The target was a bacterial HEPN domain-containing protein.

Target sequence: MIKTSDLQSFMDKVKKAEAGHQLDLSSDEDLSIAIMNLISIEEHLFFTANKTGKTKYFDILNQAREMRKELLKKIIKDYEGEVWCTSKHLLAASMRLFEVGTKAQTKGDSKQAHDFFKKSYDLYNLFWAINLGMLKPDSQLLKLPKKDTPIPYKKSDFLGKISGVIGKILDCCRE

Starting minibinder sequence: GDGYITLEQFKDIFRKIARRFIARGSEDKHNRKAFGQFVMLALQFYFKYPETLDEADDFLDLVEEHQDAFQ

Computed backbone of the complex, before any changes:
């Protein structure tokens, strides 16, 4: 059942957007990229600590992790439960696919490189889909969805469609 | 009184609004940014009401078909 009050609130927000009340995501987008780089630094320090045996690198890793957690809180509205963990892991996976893509590009496998870059970008945009409020706040993550929503059955790339649209929203709201 | 609408009453509302933005064209920078905000708000609404997600898929098809509206 769809509440009339929610539809009216939606229409009011659309009218504000039409009247020139514009959303600006440019600083938050830059912050998300900084967070991706901090995640990469955490990963590098993990390997450096293990390869050298010097535990001081784990201490630096923890400092980077705490900074990344603080910065991520500035973007994530619902920083509890699965949304928080999923958001961080989407950025981490996106950064890894980017790196794998650059290695494929260096080897001259452009087709595979572009495929990895596409998947990396899809995950980045999915992070934004979650953090622009597309997931319901659900203190009852608890009421685990048992029905075949929210993903329409007939579209295997529904997440790809969302990613493409979010990417365009980020582009248009950059300025 | 208040204030529920059925899926049938809701059907197509956001796609009709999308077509209004699309008809205005992408050369208007203001319209382009307003369309982007509208699409974000629509997706947030669809995910708030999981029963609407078949409509969300049709909505995304329409938006994807007219991606130049974001240019």
């Amino acid at each position: 059942m769809i509440k009339t009050s929610d539809l009216q609130s939606f229409m009011d927000k659309v009218k504000k957007a039409e009247a020139g009340h514009q959303l600006d995501l440019s600083s938050d987008e830059d912050l998300s990229i900084a967070i991706m780089n901090l995640i990469s630094i955490e990963e590098h320090l993990f390997f450096t600590a293990n390869k050298t045996g010097k535990t001081k690198y784990f201490d630096i890793l923890n400092q980077a992790r705490e900074m990344r957690k603080e910065l991520l809180k500035k973007i994530i509205k619902d920083y509890e439960g699965e949304v928080w963990c999923t958001s961080k892991h989407l950025l981490a996976a996106s950064m890894r696919l980017f790196e794998v893509g650059t290695k494929a590009q260096t080897k001259g496998d452009s087709k595979q490189a572009h495929d990895f870059f596409k998947k990396s970008y899809d995950l980045y945009n999915l992070f934004w889909a979650i953090n622009l409020g597309m997931l319901k706040p659900d203190s009852q993550l608890l009421k685990l969805p048992k029905k075949d929503t929210p993903i329409p059955y007939k579209k295997s790339d529904f997440l790809g469609k969302i990613s493409g649209v979010i990417g365009k929203i980020l582009d248009c709201c950059r300025e | 009184g208040d204030g529920y609408i059925t899926l049938e009453q809701f059907k197509d509302i956001f796609r009709k609004i999308a077509r209004r933005f699309i008809a205005r064209g992408s050369e208007d920078k203001h319209n382009r940014k307003a369309f982007g905000q509208f699409v974000m708000l629509a997706l947030q609404f669809y995910f708030k009401y999981p029963e609407t997600l078949d409509e969300a898929d049709d909505f995304l098809d329409l938006v994807e078909e007219h991606q130049d509206a974001f240019q």

All structures and changes in binding described here came from computation, not from experiment.

The first mutant combined V39Q in helix 2 of the binder with D58Y in helix 3, and its predicted binding was weaker than that of the starting design, which remained the parent. V39 had only grazed target V165 and I169, while D58 had no consistent partner. The mutant could not be placed reliably on the target. A polar amide may have suited those aliphatic neighbours poorly, but neither mutation was tested alone.

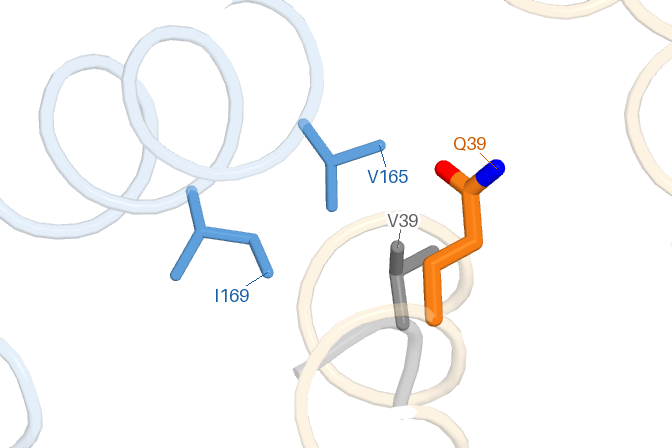
V39Q beside target V165 and I169, with the old side chain in gray, the new one in orange and target residues in blue. The close-ups each come from a single predicted structure, whose polar contacts are dashed; a bond that most other predictions lack is treated as absent in the text.

L43V, in helix 2, also had a negative predicted effect and was discarded. The parent's leucine rested against target M134. Valine is shorter and less favourable in a helix, so it may have failed to reach the methionine, although the modelled complex was too uncertain to show this.

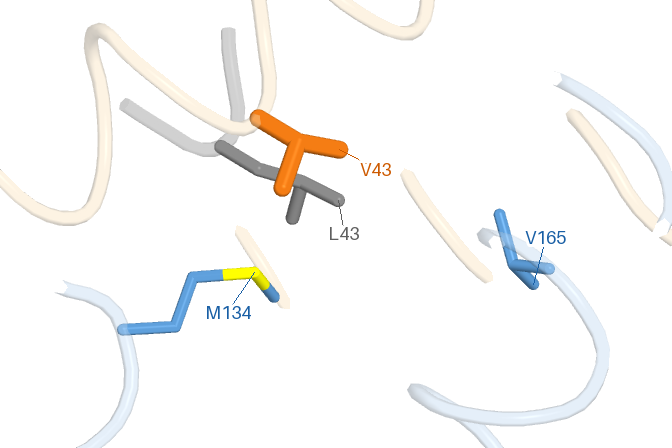
L43V with target M134 and V165.

With D57L and Q67R together in helix 3, predicted affinity was far lower, and neither was kept. D57 had lain against target K155 and formed a salt bridge with K161, while Q67 brushed K168. No dependable binding arrangement emerged for the mutant. Removing a negative charge and adding a positive one beside these lysines plausibly turned attraction into repulsion, though each mutation's share was unknown.

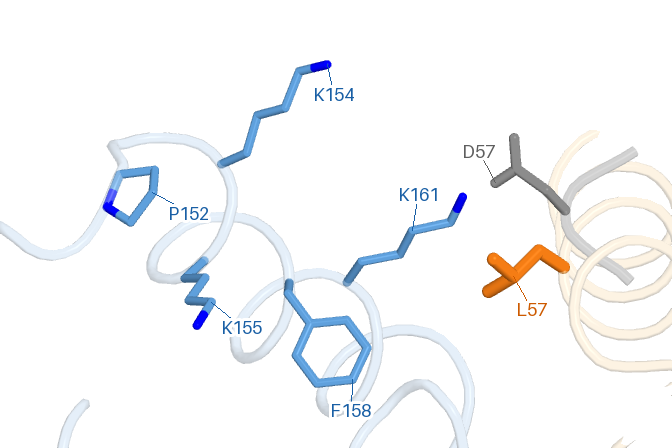
D57L among target P152, K154, K155, F158 and K161.

F47M, in helix 2, left predicted binding essentially unchanged and was not adopted. Phenylalanine had contacted target M134, F158 and I162, whereas methionine met M134 and L135. Binder A56 gained a contact with target F158, suggesting that this hydrophobic patch could be covered in more than one way.

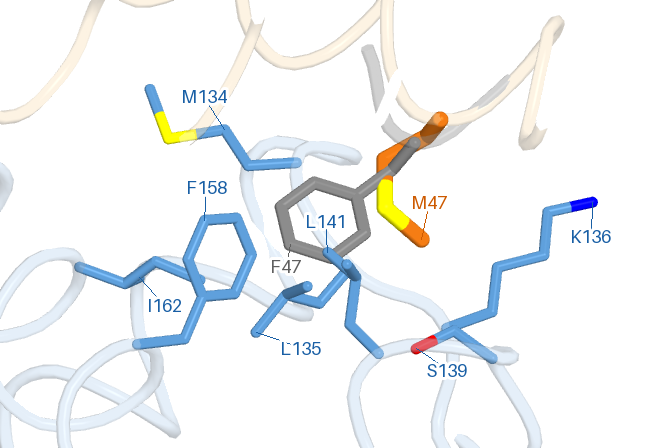
F47M with nearby target residues, including M134, L135, F158 and I162.

The helix 2 mutant L41V was inferior by the score and was rejected. Leucine had spanned target F10, K13 and V14, but valine reached only the first two. The position therefore seemed to need a side chain long enough to meet V14.

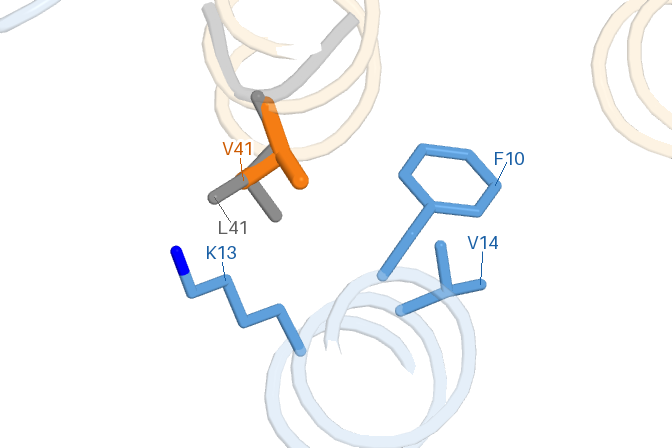
L41V facing target F10, K13 and V14.

K29R, earlier in helix 2, had a neutral predicted effect, and the parent was retained. Both side chains made only glancing contact with target E175, consistent with a peripheral site where one positive charge could replace another.

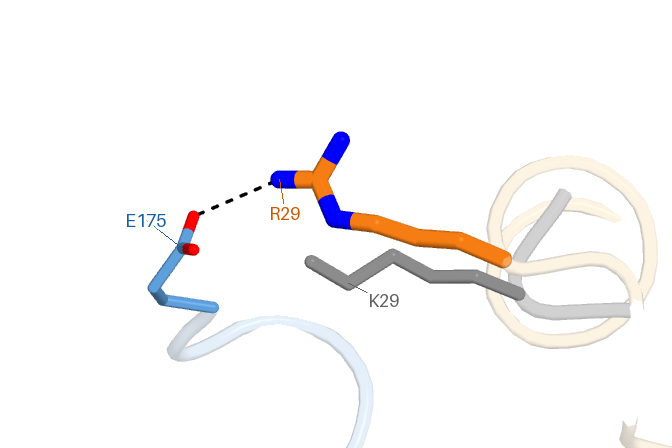
K29R near target E175.

F45L, in helix 2, gave stronger predicted binding, and this mutant became the parent. The aromatic ring had touched target I2, D6, L7 and F10, of which leucine kept D6 and F10. Elsewhere, binder K48 settled against target D6 and binder Q67 gained a hydrogen bond to target K168, while D57 lost its packing against target K155. The smaller side chain may have let the helices seat more comfortably, since its own contacts did not explain the gain.

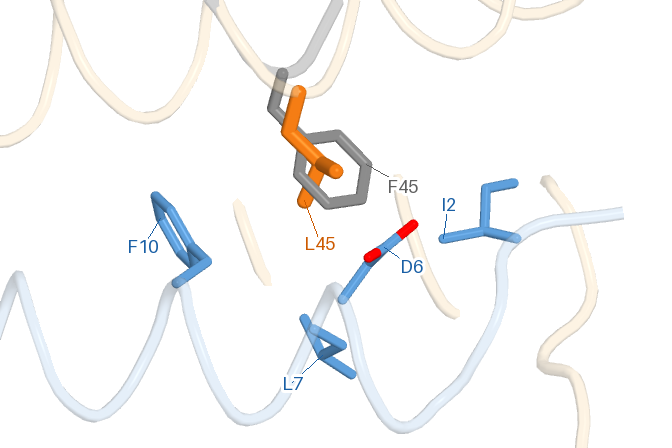
F45L with target I2, D6, L7 and F10.

Predicted affinity stayed about level with D2H, in the binder's N-terminal loop, so it was not carried forward. Aspartate had scarcely reached target T4 and histidine found no lasting partner, leaving little interaction at stake.

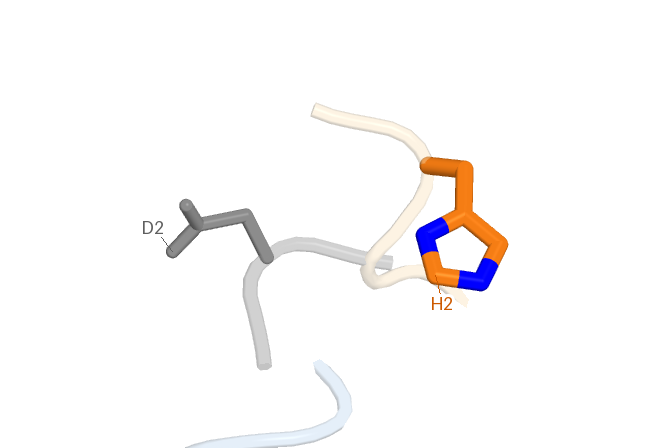
D2H, with the old binder overlaid on the new pose and no target residue close enough to draw.

P50A, in the loop following helix 2, was superior by the score and joined F45L in the parent. Neither proline nor alanine contacted the target consistently, so the benefit was presumably indirect. Binder Y4 and L7 gained contacts with target I2, as did T6 with target M1. In exchange, binder F14 lost target F10, and M40 and Q44 lost target M134. Relieving proline's backbone constraint may have allowed a closer fit around the target's N-terminus.

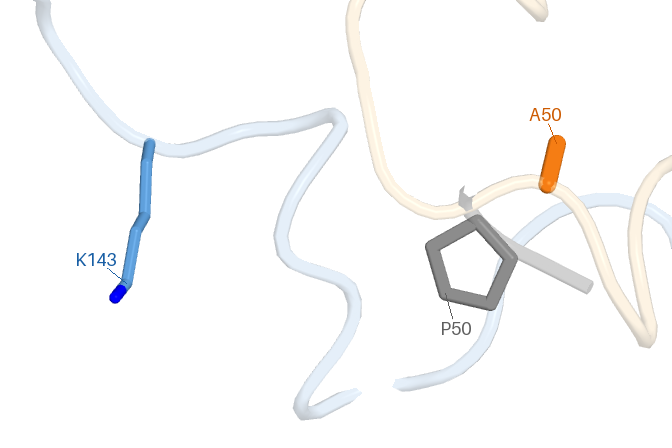
P50A near target K143.

The N-terminal loop mutation G3T made no appreciable difference to predicted binding and was set aside. Threonine preserved glycine's main-chain hydrogen bonds to target T4 and added one through its hydroxyl. That bond may have been worth little, because polar groups must give up water to pair.

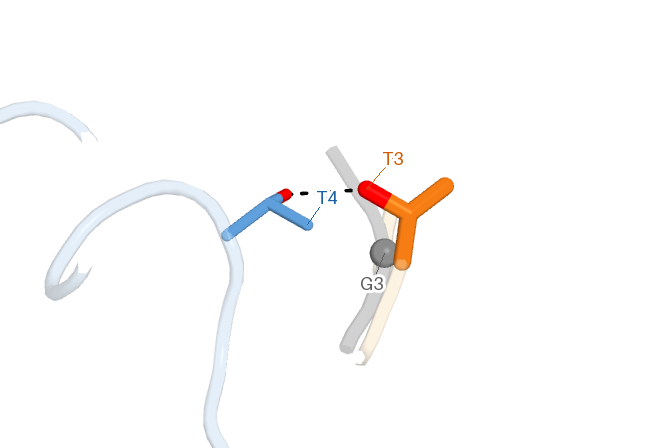
G3T alongside target T4.

L41M was comparable to the parent by the score, and leucine stayed. Methionine reached the same target residues, F10, K13 and V14. Together with the result for valine, this suggested that hydrophobic reach mattered more here than exact shape.

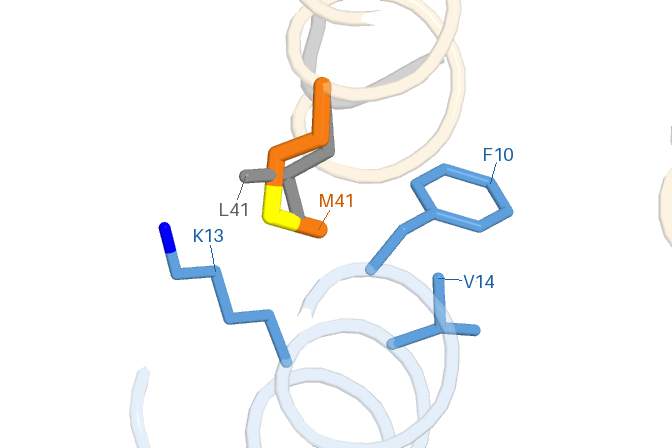
L41M facing target F10, K13 and V14.

Pairing T6S in the N-terminal loop with H30L in helix 2 produced similar predicted affinity, and neither was retained. Serine kept only a trace of threonine's contact with target M1. Leucine lost histidine's hydrogen bond to the backbone of target E18 but preserved the main-chain bond to Q22. The lost interactions appeared dispensable in this combination.

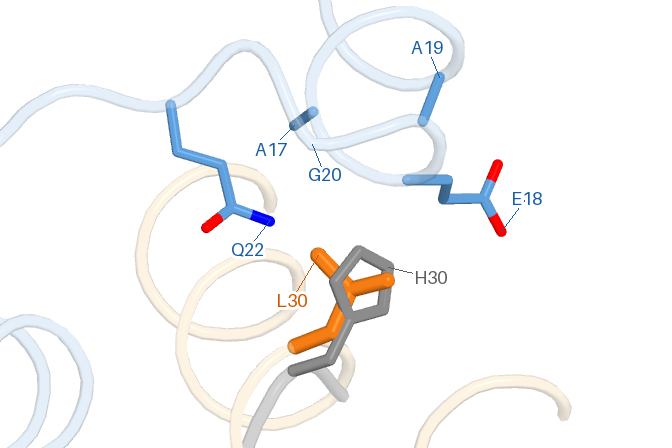
H30L with target A17, E18, A19, G20 and Q22.

The predicted effect of G3E was negligible, so glycine remained. Glutamate made the same main-chain hydrogen bonds to target T4. As with threonine, the interaction seemed to depend on the backbone and to tolerate a change of side chain.

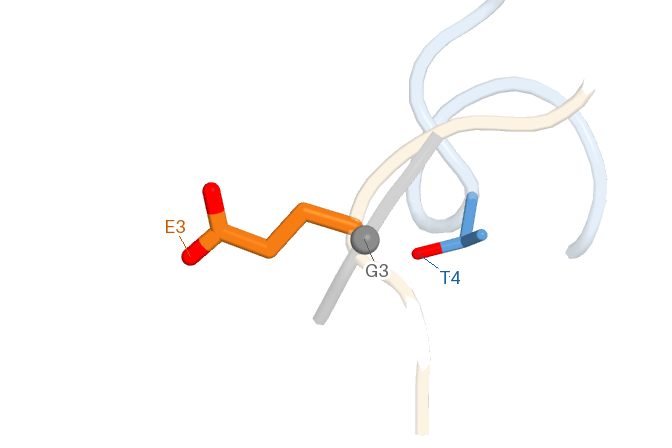
G3E alongside target T4.

A mutant carrying Q37E in helix 2 and A56V in helix 3 roughly matched the parent in predicted binding and did not replace it. Glutamate lost contact with target Q22 but still lay against A17 and L23 and bonded to the L23 backbone. Valine, like alanine, met target L141 and F158. Both sites thus kept most of their interactions, which probably accounted for the outcome.

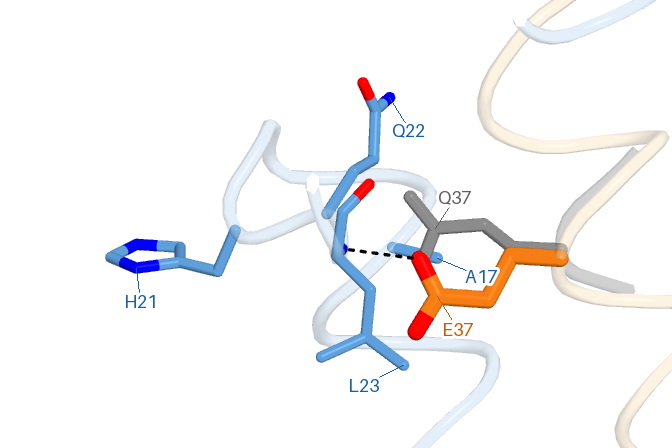
Q37E among target A17, H21, Q22 and L23.

Q44L in helix 2, combined with D54Y in helix 3, left predicted affinity much as it was, and the pair was dropped. Position 44 exchanged packing and a hydrogen bond at target L132 for contacts with G133 and M134. Position 54 traded a salt bridge with target K155 for contact with Y153. The new packing may have offset the lost polar bonds.

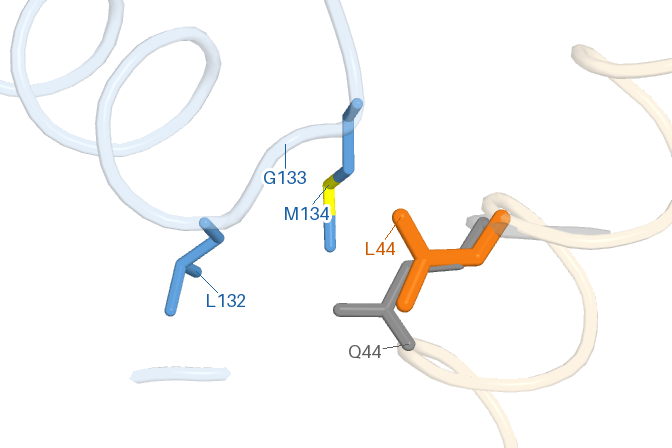
Q44L beside target L132, G133 and M134.

For F38M in helix 2 with E64L in helix 3, predicted affinity was higher, and both entered the parent. Methionine maintained phenylalanine's contacts with target F10 and V14. E64 had only skimmed target V165 and K168, whereas leucine nestled against K161, G164 and V165. A nonpolar side chain plausibly suited this surface of glycine, valine and the aliphatic stem of lysine. Binder A34 also gained contact with target E18, and the improvement could not be assigned to either mutation alone.

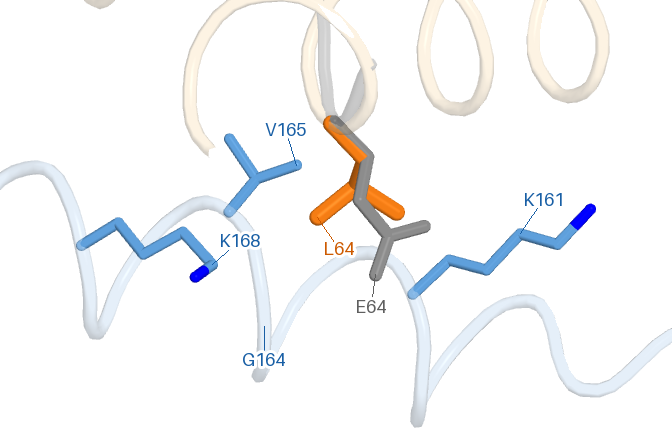
E64L with target K161, G164, V165 and K168.

R32K, in helix 2, was on a par with the new parent by the score and was not kept. Lysine lay against target C172, which arginine had only brushed, and binder Q37 gained a hydrogen bond to the backbone of target H21. These additions were apparently too minor to matter.

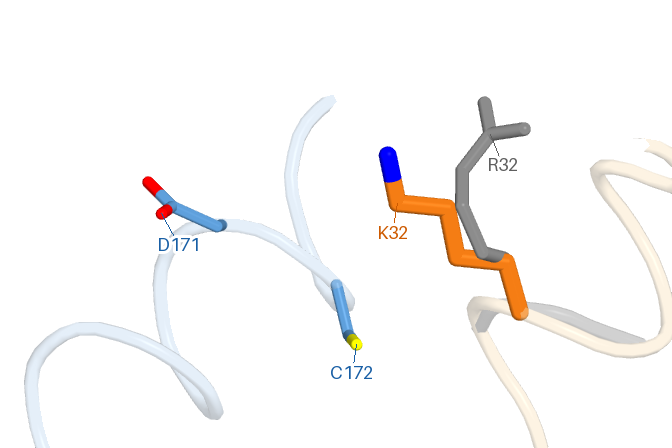
R32K near target D171 and C172.

F21K in helix 1 and F47W in helix 2 together had no clear predicted effect, and the parent stood. Lysine gave up phenylalanine's contacts with target V14 and E18. Nearby, binder I17 parted from target F10 and M11, and R24 lost its salt bridge to target E18. Tryptophan, however, kept target M134, L135 and L141 while adding F158 and I162. Gains at one patch may have balanced losses at the other.

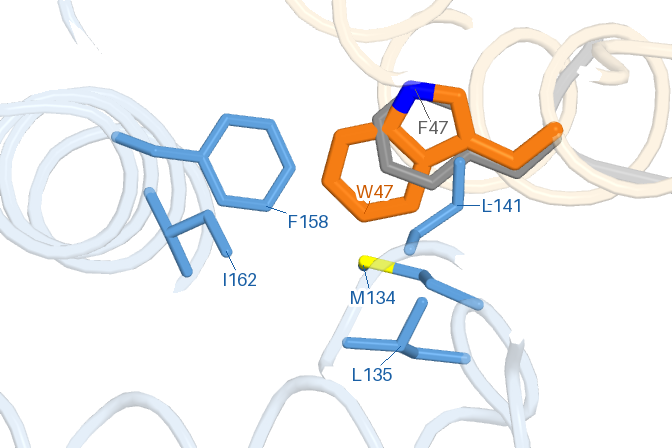
F47W among target M134, L135, L141, F158 and I162.

The best design overall carried F38M, F45L, P50A and E64L. Its predicted binding was far stronger than that of the starting design, and its interface was modelled with confidence.

Final sequence: GDGYITLEQFKDIFRKIARRFIARGSEDKHNRKAFGQMVMLALQLYFKYAETLDEADDFLDLVLEHQDAFQ

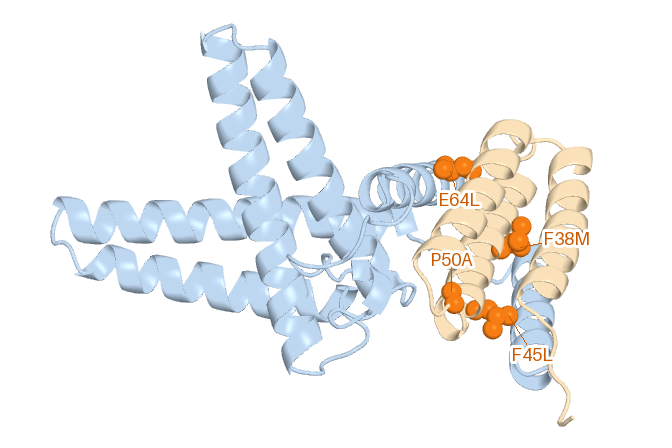
The whole final complex, with the target in pale blue, the binder in pale orange and side chains that differ from the start as orange spheres.

Taken together, the predictions favoured a binder centred on a hydrophobic face of helix 2. M38, L41 and L45 gathered around target F10, with leucine or methionine serving at 41 and leucine preferred to phenylalanine at 45. Beside target M134, they favoured leucine at 43 and accepted phenylalanine, methionine or, in a double mutant, tryptophan at 47. Alanine was preferred to proline at loop position 50.

Around this core, the modelled interface held the target's N-terminal region through main-chain hydrogen bonds from binder positions 3 and 5, with K48 and Y49 bonding to target D6. Binder R20 and R24 paired with target E18. Helix 3 presented acidic D57, D61 and D68 to target K161 and K168, and nonpolar L60, V63 and L64 to the surface around target V165. The predictions argued against shortening binder positions 41 or 43 to valine. Less certainly, because the mutations came in pairs, they also disfavoured a polar residue at 39 and a more positive helix 3 where positions 57 and 67 faced the target's lysines.